A tyrosine on a surface loop, a few residues along from a proline, is the most distinctive feature of this site on the phosphatase NudJ from Sporomusa. The binder is a helical miniprotein of 67 residues. Every structure and outcome here comes from prediction, and none from measurement.

Target sequence: MHVSTLIERNGKILFVQEKKPQAYGQYNLPGGHLELGEDIIAGAKREVQEEVGFAVEPAGFLGVFEGASDNHYINFVFYAQAKAGDTPRPQADEILDCHWLAVADIEAMADAEFRNARRIRLIVREFQQGRVYPLPVLHRI

Starting binder: SRRERERAVLRRLIRVAERAARAFFQDARELRRSGDPRDRRAARKAKRDWREVVAFLESKRRELRAL

Backbone model:
Amino acid sequence: MHVSTLIERNGKILFVQEKKPQAYGQYNLPGGHLELGEDIIAGAKREVQEEVGFAVEPAGFLGVFEGASDNHYINFVFYAQAKAGDTPRPQADEILDCHWLAVADIEAMADAEFRNARRIRLIVREFQQGRVYPLPVLHRI
Amino acid sequence: SRRERERAVLRRLIRVAERAARAFFQDARELRRSGDPRDRRAARKAKRDWREVVAFLESKRRELRAL
Repeated sequence: MHVSTLIERNGKILFVQEKKPQAYGQYNLPGGHLELGEDIIAGAKREVQEEVGFAVEPAGFLGVFEGASDNHYINFVFYAQAKAGDTPRPQADEILDCHWLAVADIEAMADAEFRNARRIRLIVREFQQGRVYPLPVLHRI
Repeated sequence: SRRERERAVLRRLIRVAERAARAFFQDARELRRSGDPRDRRAARKAKRDWREVVAFLESKRRELRAL
């Protein structure tokens, strides 16, 4: 299971460029695998800190994005706002670079630039349509 | 055009992946020469990473040829 965060600042969305060999140079949202015993909000916050070097507080939930083909891919996607002083610093082992992209930039980019273009374009569209849910919809037992 | 943009992106990804493949290959060679077990484990990881980026590279070359 994966967690990702759409981090917004002034209408721009933060992307990371992957350093992973099977996706080298492709754009993705900050995120990664949940660790054993980790709740999904805590996992999302940890991945942002680890990958881009600053902390965010998730302000909402964009949804669960599922790919049911070869491996059952489940991605919990959060929404957060960055502060004006938050400067992304790519963390060397996993991230090549960080970029603030306007929605128009994302729309103009080729599908091959994204780790999973269908998922990313759907997430961005849900965000643009204001489909952000309150965090209490998520329950920890 | 969209096709021209797609070609340009694929060429860029291929160039970047080619550099990464060379770096992983060189890392694996250098680490294999060490007597330290940690370095030999890292060499095996570097070789796995090399194989994965080569597979990615081959996939992108196929996509480029299909345009």

The site has two parts: the target's loop and adjoining strand from Pro21 to Gln26, and a largely helical patch from Ala108 to Glu113. The binder's first helix spans both, while its second lies along the loop. Each trial alters the template, meaning the best design so far.

Trial 1 changes Val53 to Ile in the second helix, where the valine rests against the target's Pro21. Following this substitution, the binder is predicted to bind much more strongly. Ile53 keeps the proline contact and also reaches the target's Tyr24, so the extra carbon probably fills a hydrophobic gap. The binder's Glu52 now meets Pro21 and its Phe56 meets Tyr24, while its Phe24 draws back from Pro21. This design becomes the template.

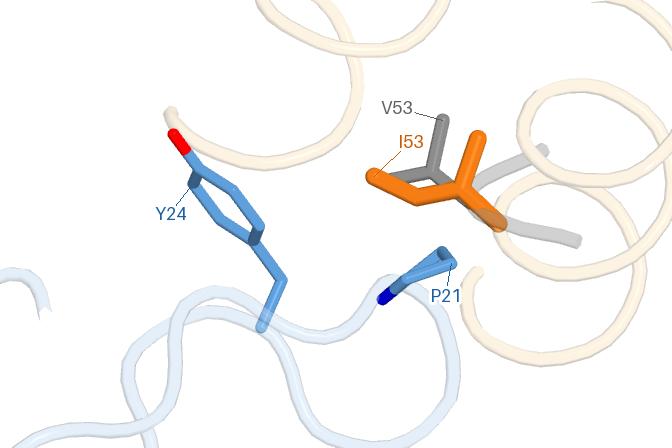
Val53 to Ile, with the old side chain gray, the new one orange, and the target's Pro21 and Tyr24 blue. The close-ups each come from a single predicted structure, whose polar contacts are dashed; some don't hold up in repeat predictions, and the text doesn't count them.

Trial 2 combines Arg5 to Trp with Glu52 to Ala. Arg5, in the first helix, hydrogen-bonds to the backbone of the target's Ala108, and Glu52 lies against the target's Pro21. If the binder takes on both, its engagement will likely be severely impaired. No reliable bound arrangement emerges. Losing either interaction could be responsible, and the pair does not tell us which.

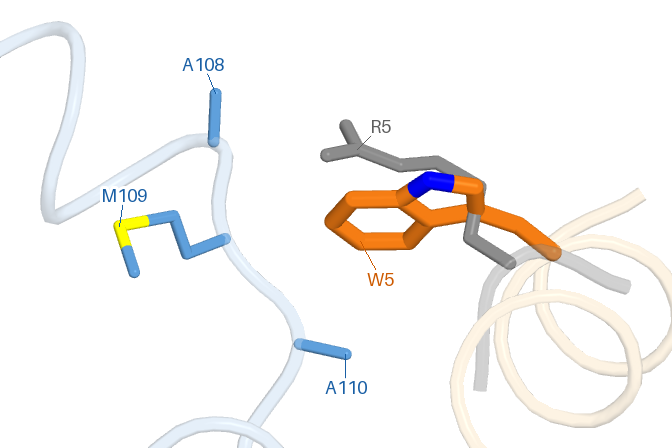
Arg5 to Trp, beside the target's Ala108, Met109 and Ala110.

Trial 3 changes Leu10 to His and Glu52 to Asp. The old residues touch the target's Ala112 and Pro21, respectively. When these substitutions enter the template, predicted binding improves. Both contacts survive, Asp52 also touches and hydrogen-bonds to the target's Gln22, and the binder's Glu6 reaches the target's Ala110. The shorter acid may place its carboxylate better, though neither substitution is tested alone. Both are carried forward.

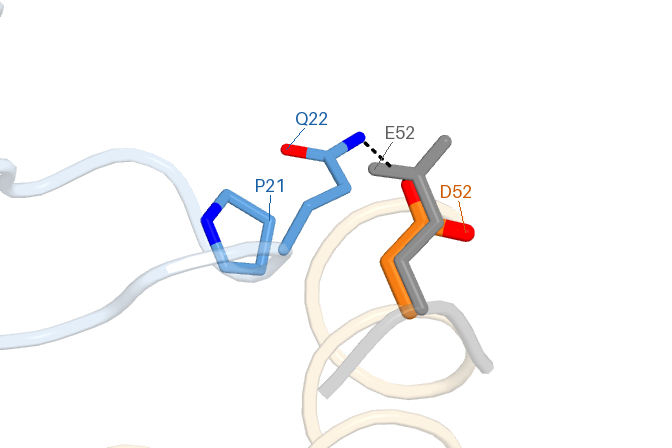
Glu52 to Asp, beside the target's Pro21 and Gln22.

Trial 4 changes Phe56 to Asn, removing a second-helix ring that covers the target's Gln22, Ala23, Tyr24 and Gln26. In this variant, modelled recognition of the target is poorer than in the template. Asn56 hydrogen-bonds to the backbone of the target's Pro21, and the binder's Phe24 returns to that proline, but His10 and Asp52 lose their packing against the target's Ala112 and Gln22. A polar bond apparently cannot replace the ring's broad coverage.

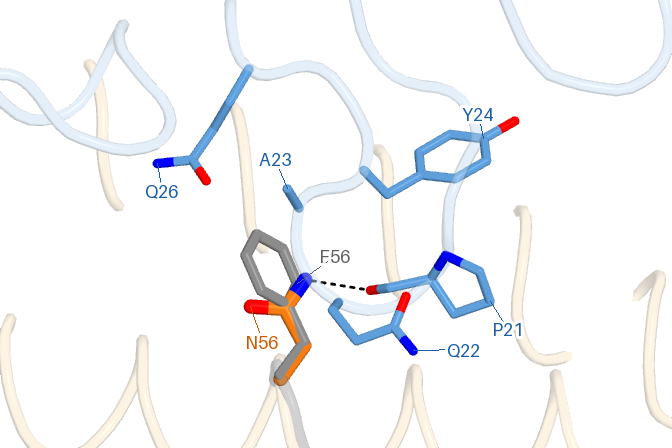
Phe56 to Asn, with the target's Pro21 to Tyr24 and Gln26.

Trial 5 pairs Glu6 to Asp with Phe24 to Asp in the first helix. Glu6 touches the target's Ala110 and Asp111 and hydrogen-bonds to the backbone of its Asp111 and Ala112, while Phe24 only grazes the target's Pro21. Following these substitutions, the binder is expected to bind far more weakly, and its placement becomes uncertain. Asp6 may fall short of the backbone, or a charge may be unwelcome near the proline.

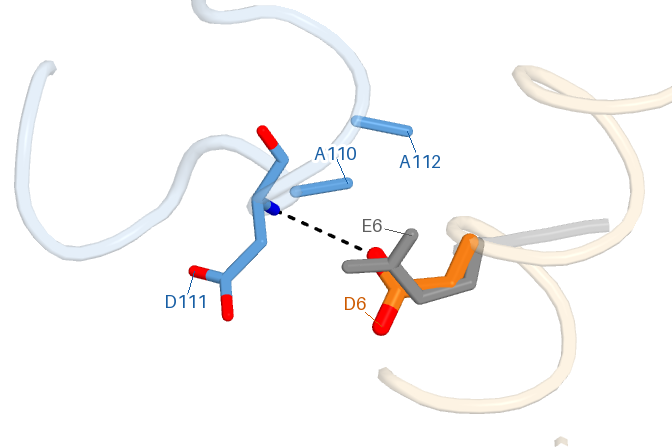
Glu6 to Asp, beside the target's Ala110, Asp111 and Ala112.

Trial 6 changes Leu13 to Pro. This first-helix leucine bridges the two parts of the site, touching the target's Gly25, Gln26 and Ala112. With proline here, engagement will likely be greatly impaired. The model finds no convincing complex. Proline offers less hydrophobic reach and lacks the amide hydrogen that a helix uses, so both packing and fold may suffer.

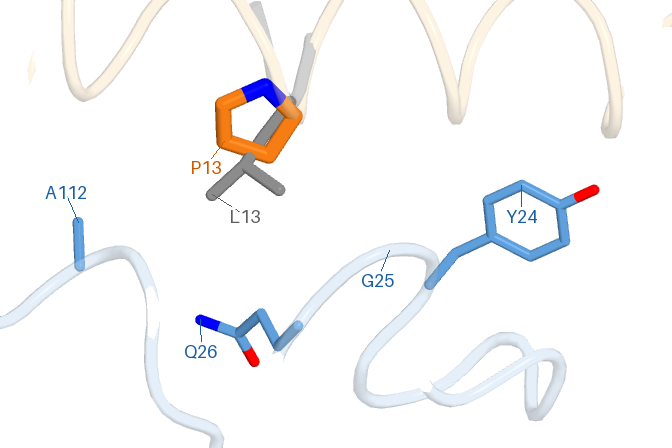
Leu13 to Pro, overlaid on the template's pose near the target's Tyr24, Gly25, Gln26 and Ala112.

Trial 7 changes the same bridging residue, Leu13, to Glu. When this substitution is introduced, computed binding is sharply weakened, again without a dependable arrangement. Glutamate suits a helix well, but burying its charge is costly. Taken with the proline result, this suggests that the nonpolar side chain itself matters.

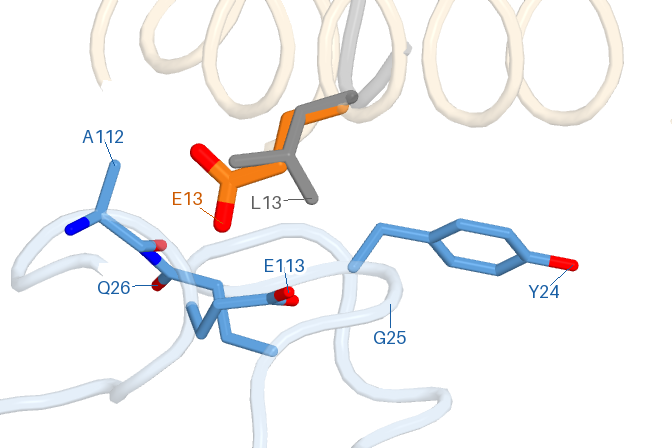
Leu13 to Glu, overlaid on the template's pose near the target's Tyr24 to Gln26, Ala112 and Glu113.

Trial 8 changes Ala20 to Phe, where a first-helix methyl group sits against the target's Tyr24. In this variant, predicted recognition is far poorer than in the template. The binder cannot be placed with confidence, plausibly because the tyrosine lies too close to the helix to admit another ring.

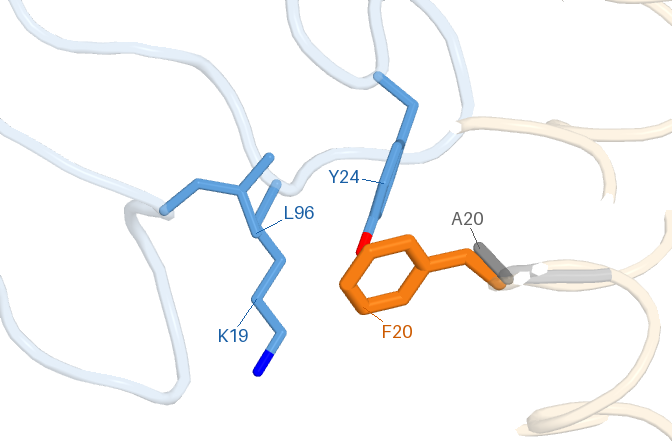
Ala20 to Phe, overlaid on the template's pose near the target's Lys19, Tyr24 and Leu96.

Trial 9 combines His10 to Phe with Phe56 to Leu. His10 touches the target's Ala112, and Phe56 spreads over the loop and strand. Following these substitutions, the binder is predicted to bind much more weakly. There is no trustworthy structure to inspect. Phe10 might crowd the helical patch, or Leu56 might cover too little of the loop.

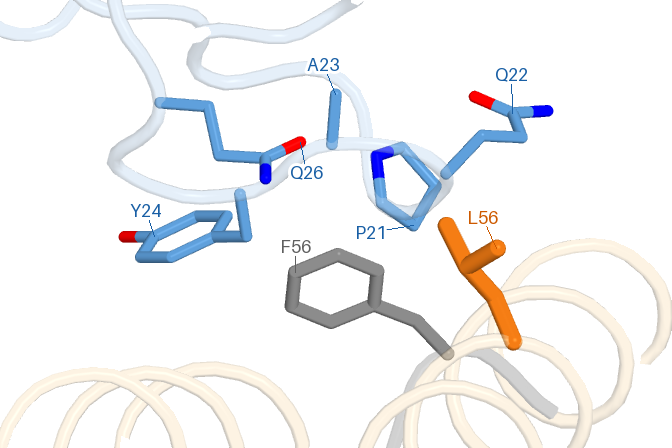
Phe56 to Leu, overlaid on the template's pose with the target's Pro21 to Tyr24 and Gln26.

Trial 10 changes Val16 to Ala, at another first-helix position that leans on the target's Tyr24. If the binder takes on this substitution, its engagement will likely be enhanced. Ala16 still meets the tyrosine, so the contacts do not explain the gain. Alanine favors a helix more than branched valine does, and may also leave the ring more room. Ala16 joins the template.

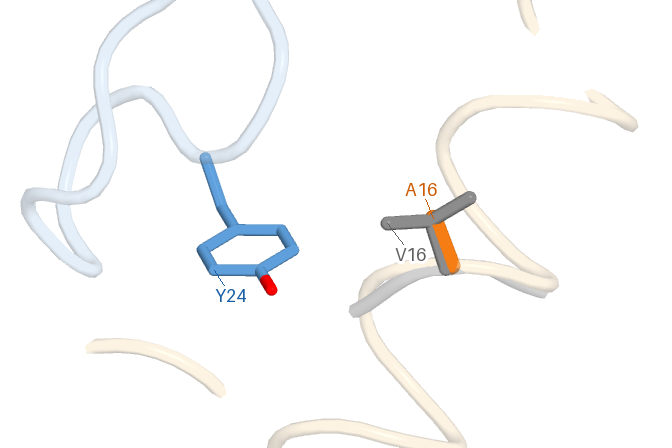
Val16 to Ala, beside the target's Tyr24.

Trial 11 pairs Ala17 to Phe with Phe24 to Val. These first-helix residues only brush the target's Tyr24 and Pro21, respectively. When both enter the template, predicted binding is greatly weakened, and no clear binding mode remains. A faint contact need not mean spare room, but either substitution could be at fault.

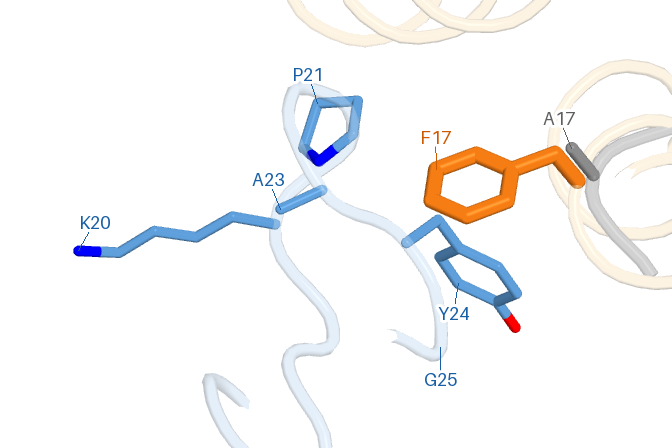
Ala17 to Phe, overlaid on the template's pose near the target's Lys20, Pro21, Ala23, Tyr24 and Gly25.

Trial 12 makes Ala17 to Phe alone, at the edge of the target's Tyr24. In this variant, modelled recognition is also far poorer than in the template, with the binder's position unresolved. Phe17 is therefore enough to cause the loss, probably by colliding with the loop. The effect of Val24 remains unknown.

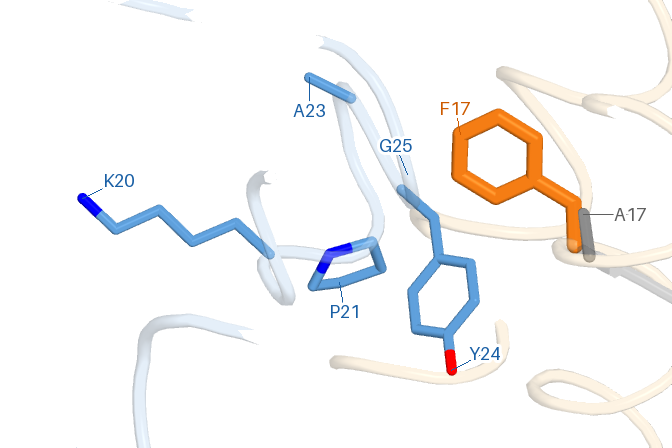
Ala17 to Phe, overlaid on the template's pose with the target's Tyr24 and its neighbors.

Trial 13 changes Glu6 to Lys and Arg12 to Ser. Glu6 hydrogen-bonds to the target's backbone at Asp111 and Ala112, and Arg12 forms a salt bridge with the target's Glu113. Following these substitutions, the binder is expected to bind far more weakly. Lys6 merely skims the target's Ala110, and Ser12 has no lasting contact. The binder's Val9 and His10 also leave Ala112, and its Leu13 leaves the target's Gln26. Lysine cannot accept those hydrogen bonds and serine has no charge, so the helix seems to lose its polar anchors, though their separate contributions are unknown.

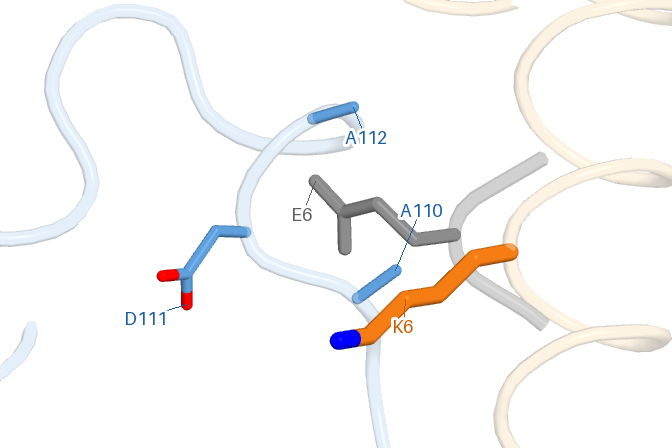
Glu6 to Lys, beside the target's Ala110, Asp111 and Ala112.

Trial 14 combines His10 to Gln with Phe56 to Leu, altering the residues that meet the target's Ala112 and its loop. If the binder takes on this pair, engagement will likely be badly impaired. The prediction settles on no credible complex. Leu56 is shared with trial 9, which casts suspicion on losing the aromatic ring, but both trials also remove His10.

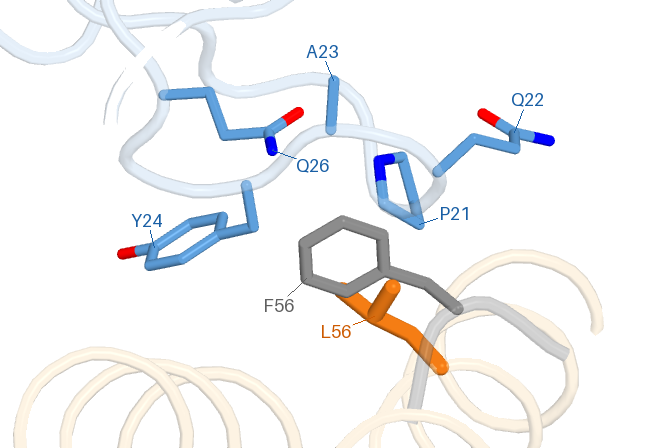
Phe56 to Leu, with the target's Pro21 to Tyr24 and Gln26.

Trial 15 changes Ala20 to Ile, again replacing the methyl group against the target's Tyr24. When it is introduced, computed binding is much weakened, with no reliable placement. An aliphatic side chain fares like the aromatic one here, pointing to size as the likely problem.

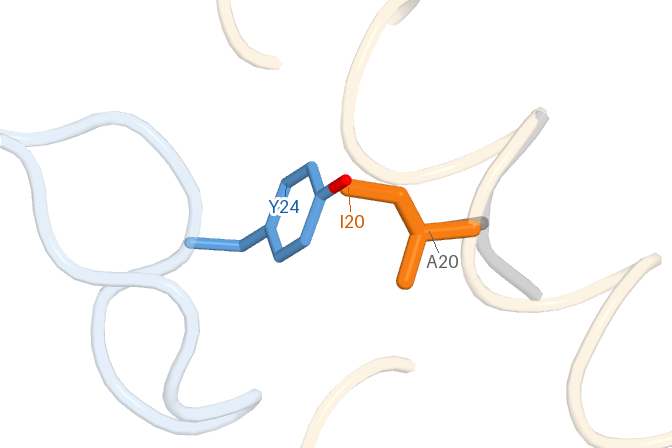
Ala20 to Ile, overlaid on the template's pose beside the target's Tyr24.

Trial 16 changes Val9 to Ala and Ala17 to Gly in the first helix. Val9 touches the target's Ala110, Ala112 and Glu113, and Ala17 grazes the target's Tyr24. In this variant, predicted recognition improves over the template. Ala9 retains only the Glu113 contact, and Gly17 still just brushes the tyrosine, so added contacts are not the explanation. Less bulk at either position may let the helix settle more comfortably. Both substitutions are kept.

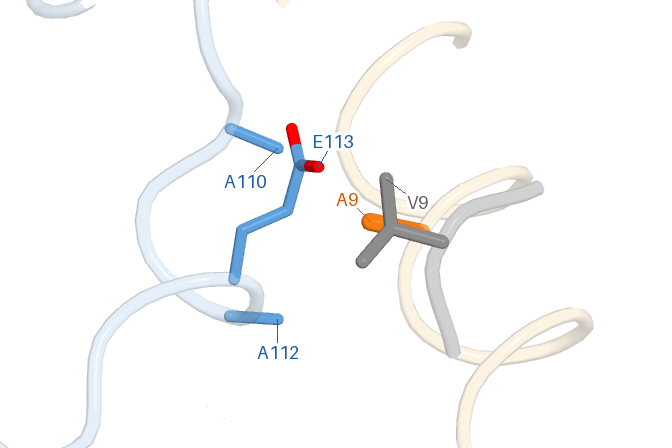
Val9 to Ala, beside the target's Ala110, Ala112 and Glu113.

Trial 17 pairs Ala16 to Gly with Ile53 to Val. Ala16 by now touches the target's Tyr24 only lightly, while Ile53 rests on both that ring and the target's Pro21. Following these substitutions, the binder is predicted to bind about as strongly as before. Gly16 keeps the light touch, Val53 loses the tyrosine, and the binder's Arg2 comes near the target's like-charged Arg121. Given trial 1, the contacts do not explain this tie. Glycine may compensate, or isoleucine may matter less in this background. The template is unchanged.

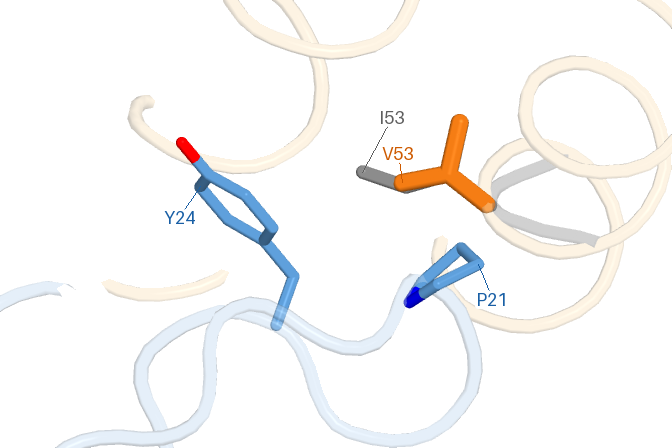
Ile53 to Val, beside the target's Pro21 and Tyr24.

Trial 18 changes Phe56 to Trp, enlarging the ring over the target's Gln22, Ala23, Tyr24 and Gln26. With this substitution, engagement will likely be impaired. Trp56 keeps those contacts and hydrogen-bonds to the backbone of Gln22, but the binder's Asp52 no longer packs against that glutamine. The larger ring may disturb its neighbor's fit. As with Asn56, a new hydrogen bond does not guarantee a gain.

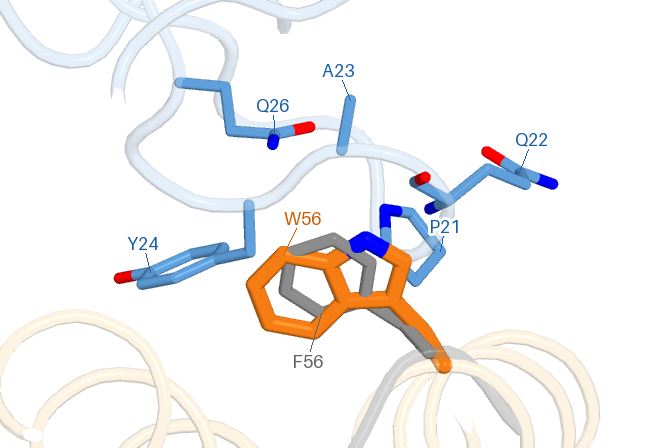
Phe56 to Trp, with the target's Pro21 to Tyr24 and Gln26.

Trial 19 combines His10 to Leu with Lys47 to Met. His10 touches the target's Ala112, while Lys47, in the second helix, has no persistent partner on the target. When both are introduced, predicted binding is essentially unchanged, and the template stays. Leu10 meets the same alanine, and Met47 remains uninvolved. This hints that Asp52 drives the gain in trial 3, without proving it.

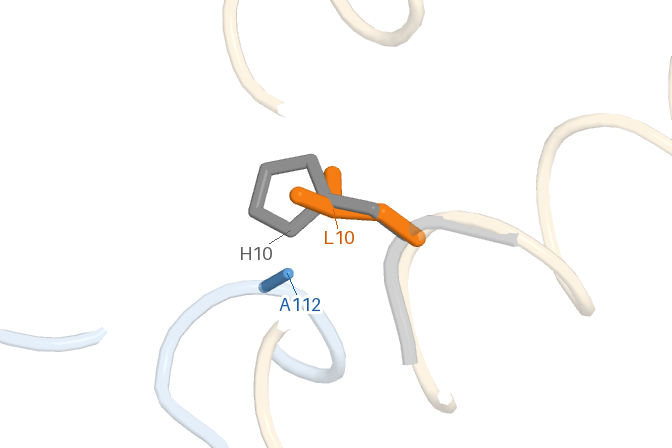
His10 to Leu, beside the target's Ala112.

The best design overall is the one from trial 16, predicted to bind far better than the start. It carries Val9 to Ala, Leu10 to His, Val16 to Ala, Ala17 to Gly, Glu52 to Asp and Val53 to Ile, and its interface is modelled with confidence.

Final binder: SRRERERAAHRRLIRAGERAARAFFQDARELRRSGDPRDRRAARKAKRDWRDIVAFLESKRRELRAL

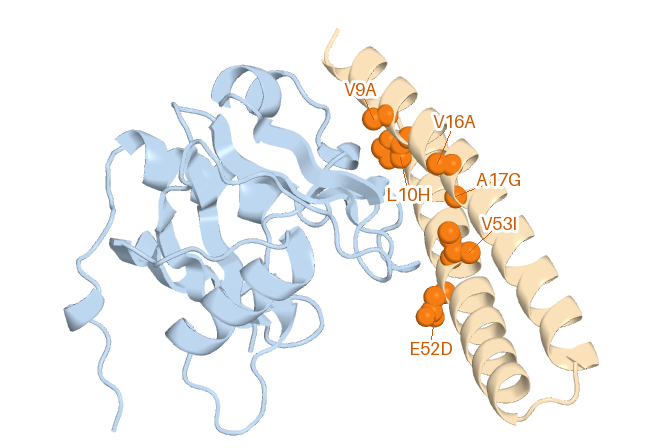
The final complex, with the target pale blue, the binder pale orange, and side chains that differ from the start as orange spheres.

Against the target's loop, the predictions favor Phe at binder position 56, a short acid at 52 for the target's Gln22, and a branched hydrophobic residue at 53, with Ile the best supported. The binder's Asp49 also rests on the target's Pro21 but is untested. Facing the target's Tyr24, they favor small residues at binder positions 16, 17 and 20, with nonpolar Leu13 bridging to the helical patch. There they favor retaining the binder's Arg5, Glu6 and Arg12 for backbone hydrogen bonds and a salt bridge, although each is changed only as part of a pair. Position 9 accepts Ala, and position 10 accepts His or Leu. The predictions argue against bulk at 17 or 20, proline or an acid at 13, and exchanging Phe56 for Asn, Trp or probably Leu.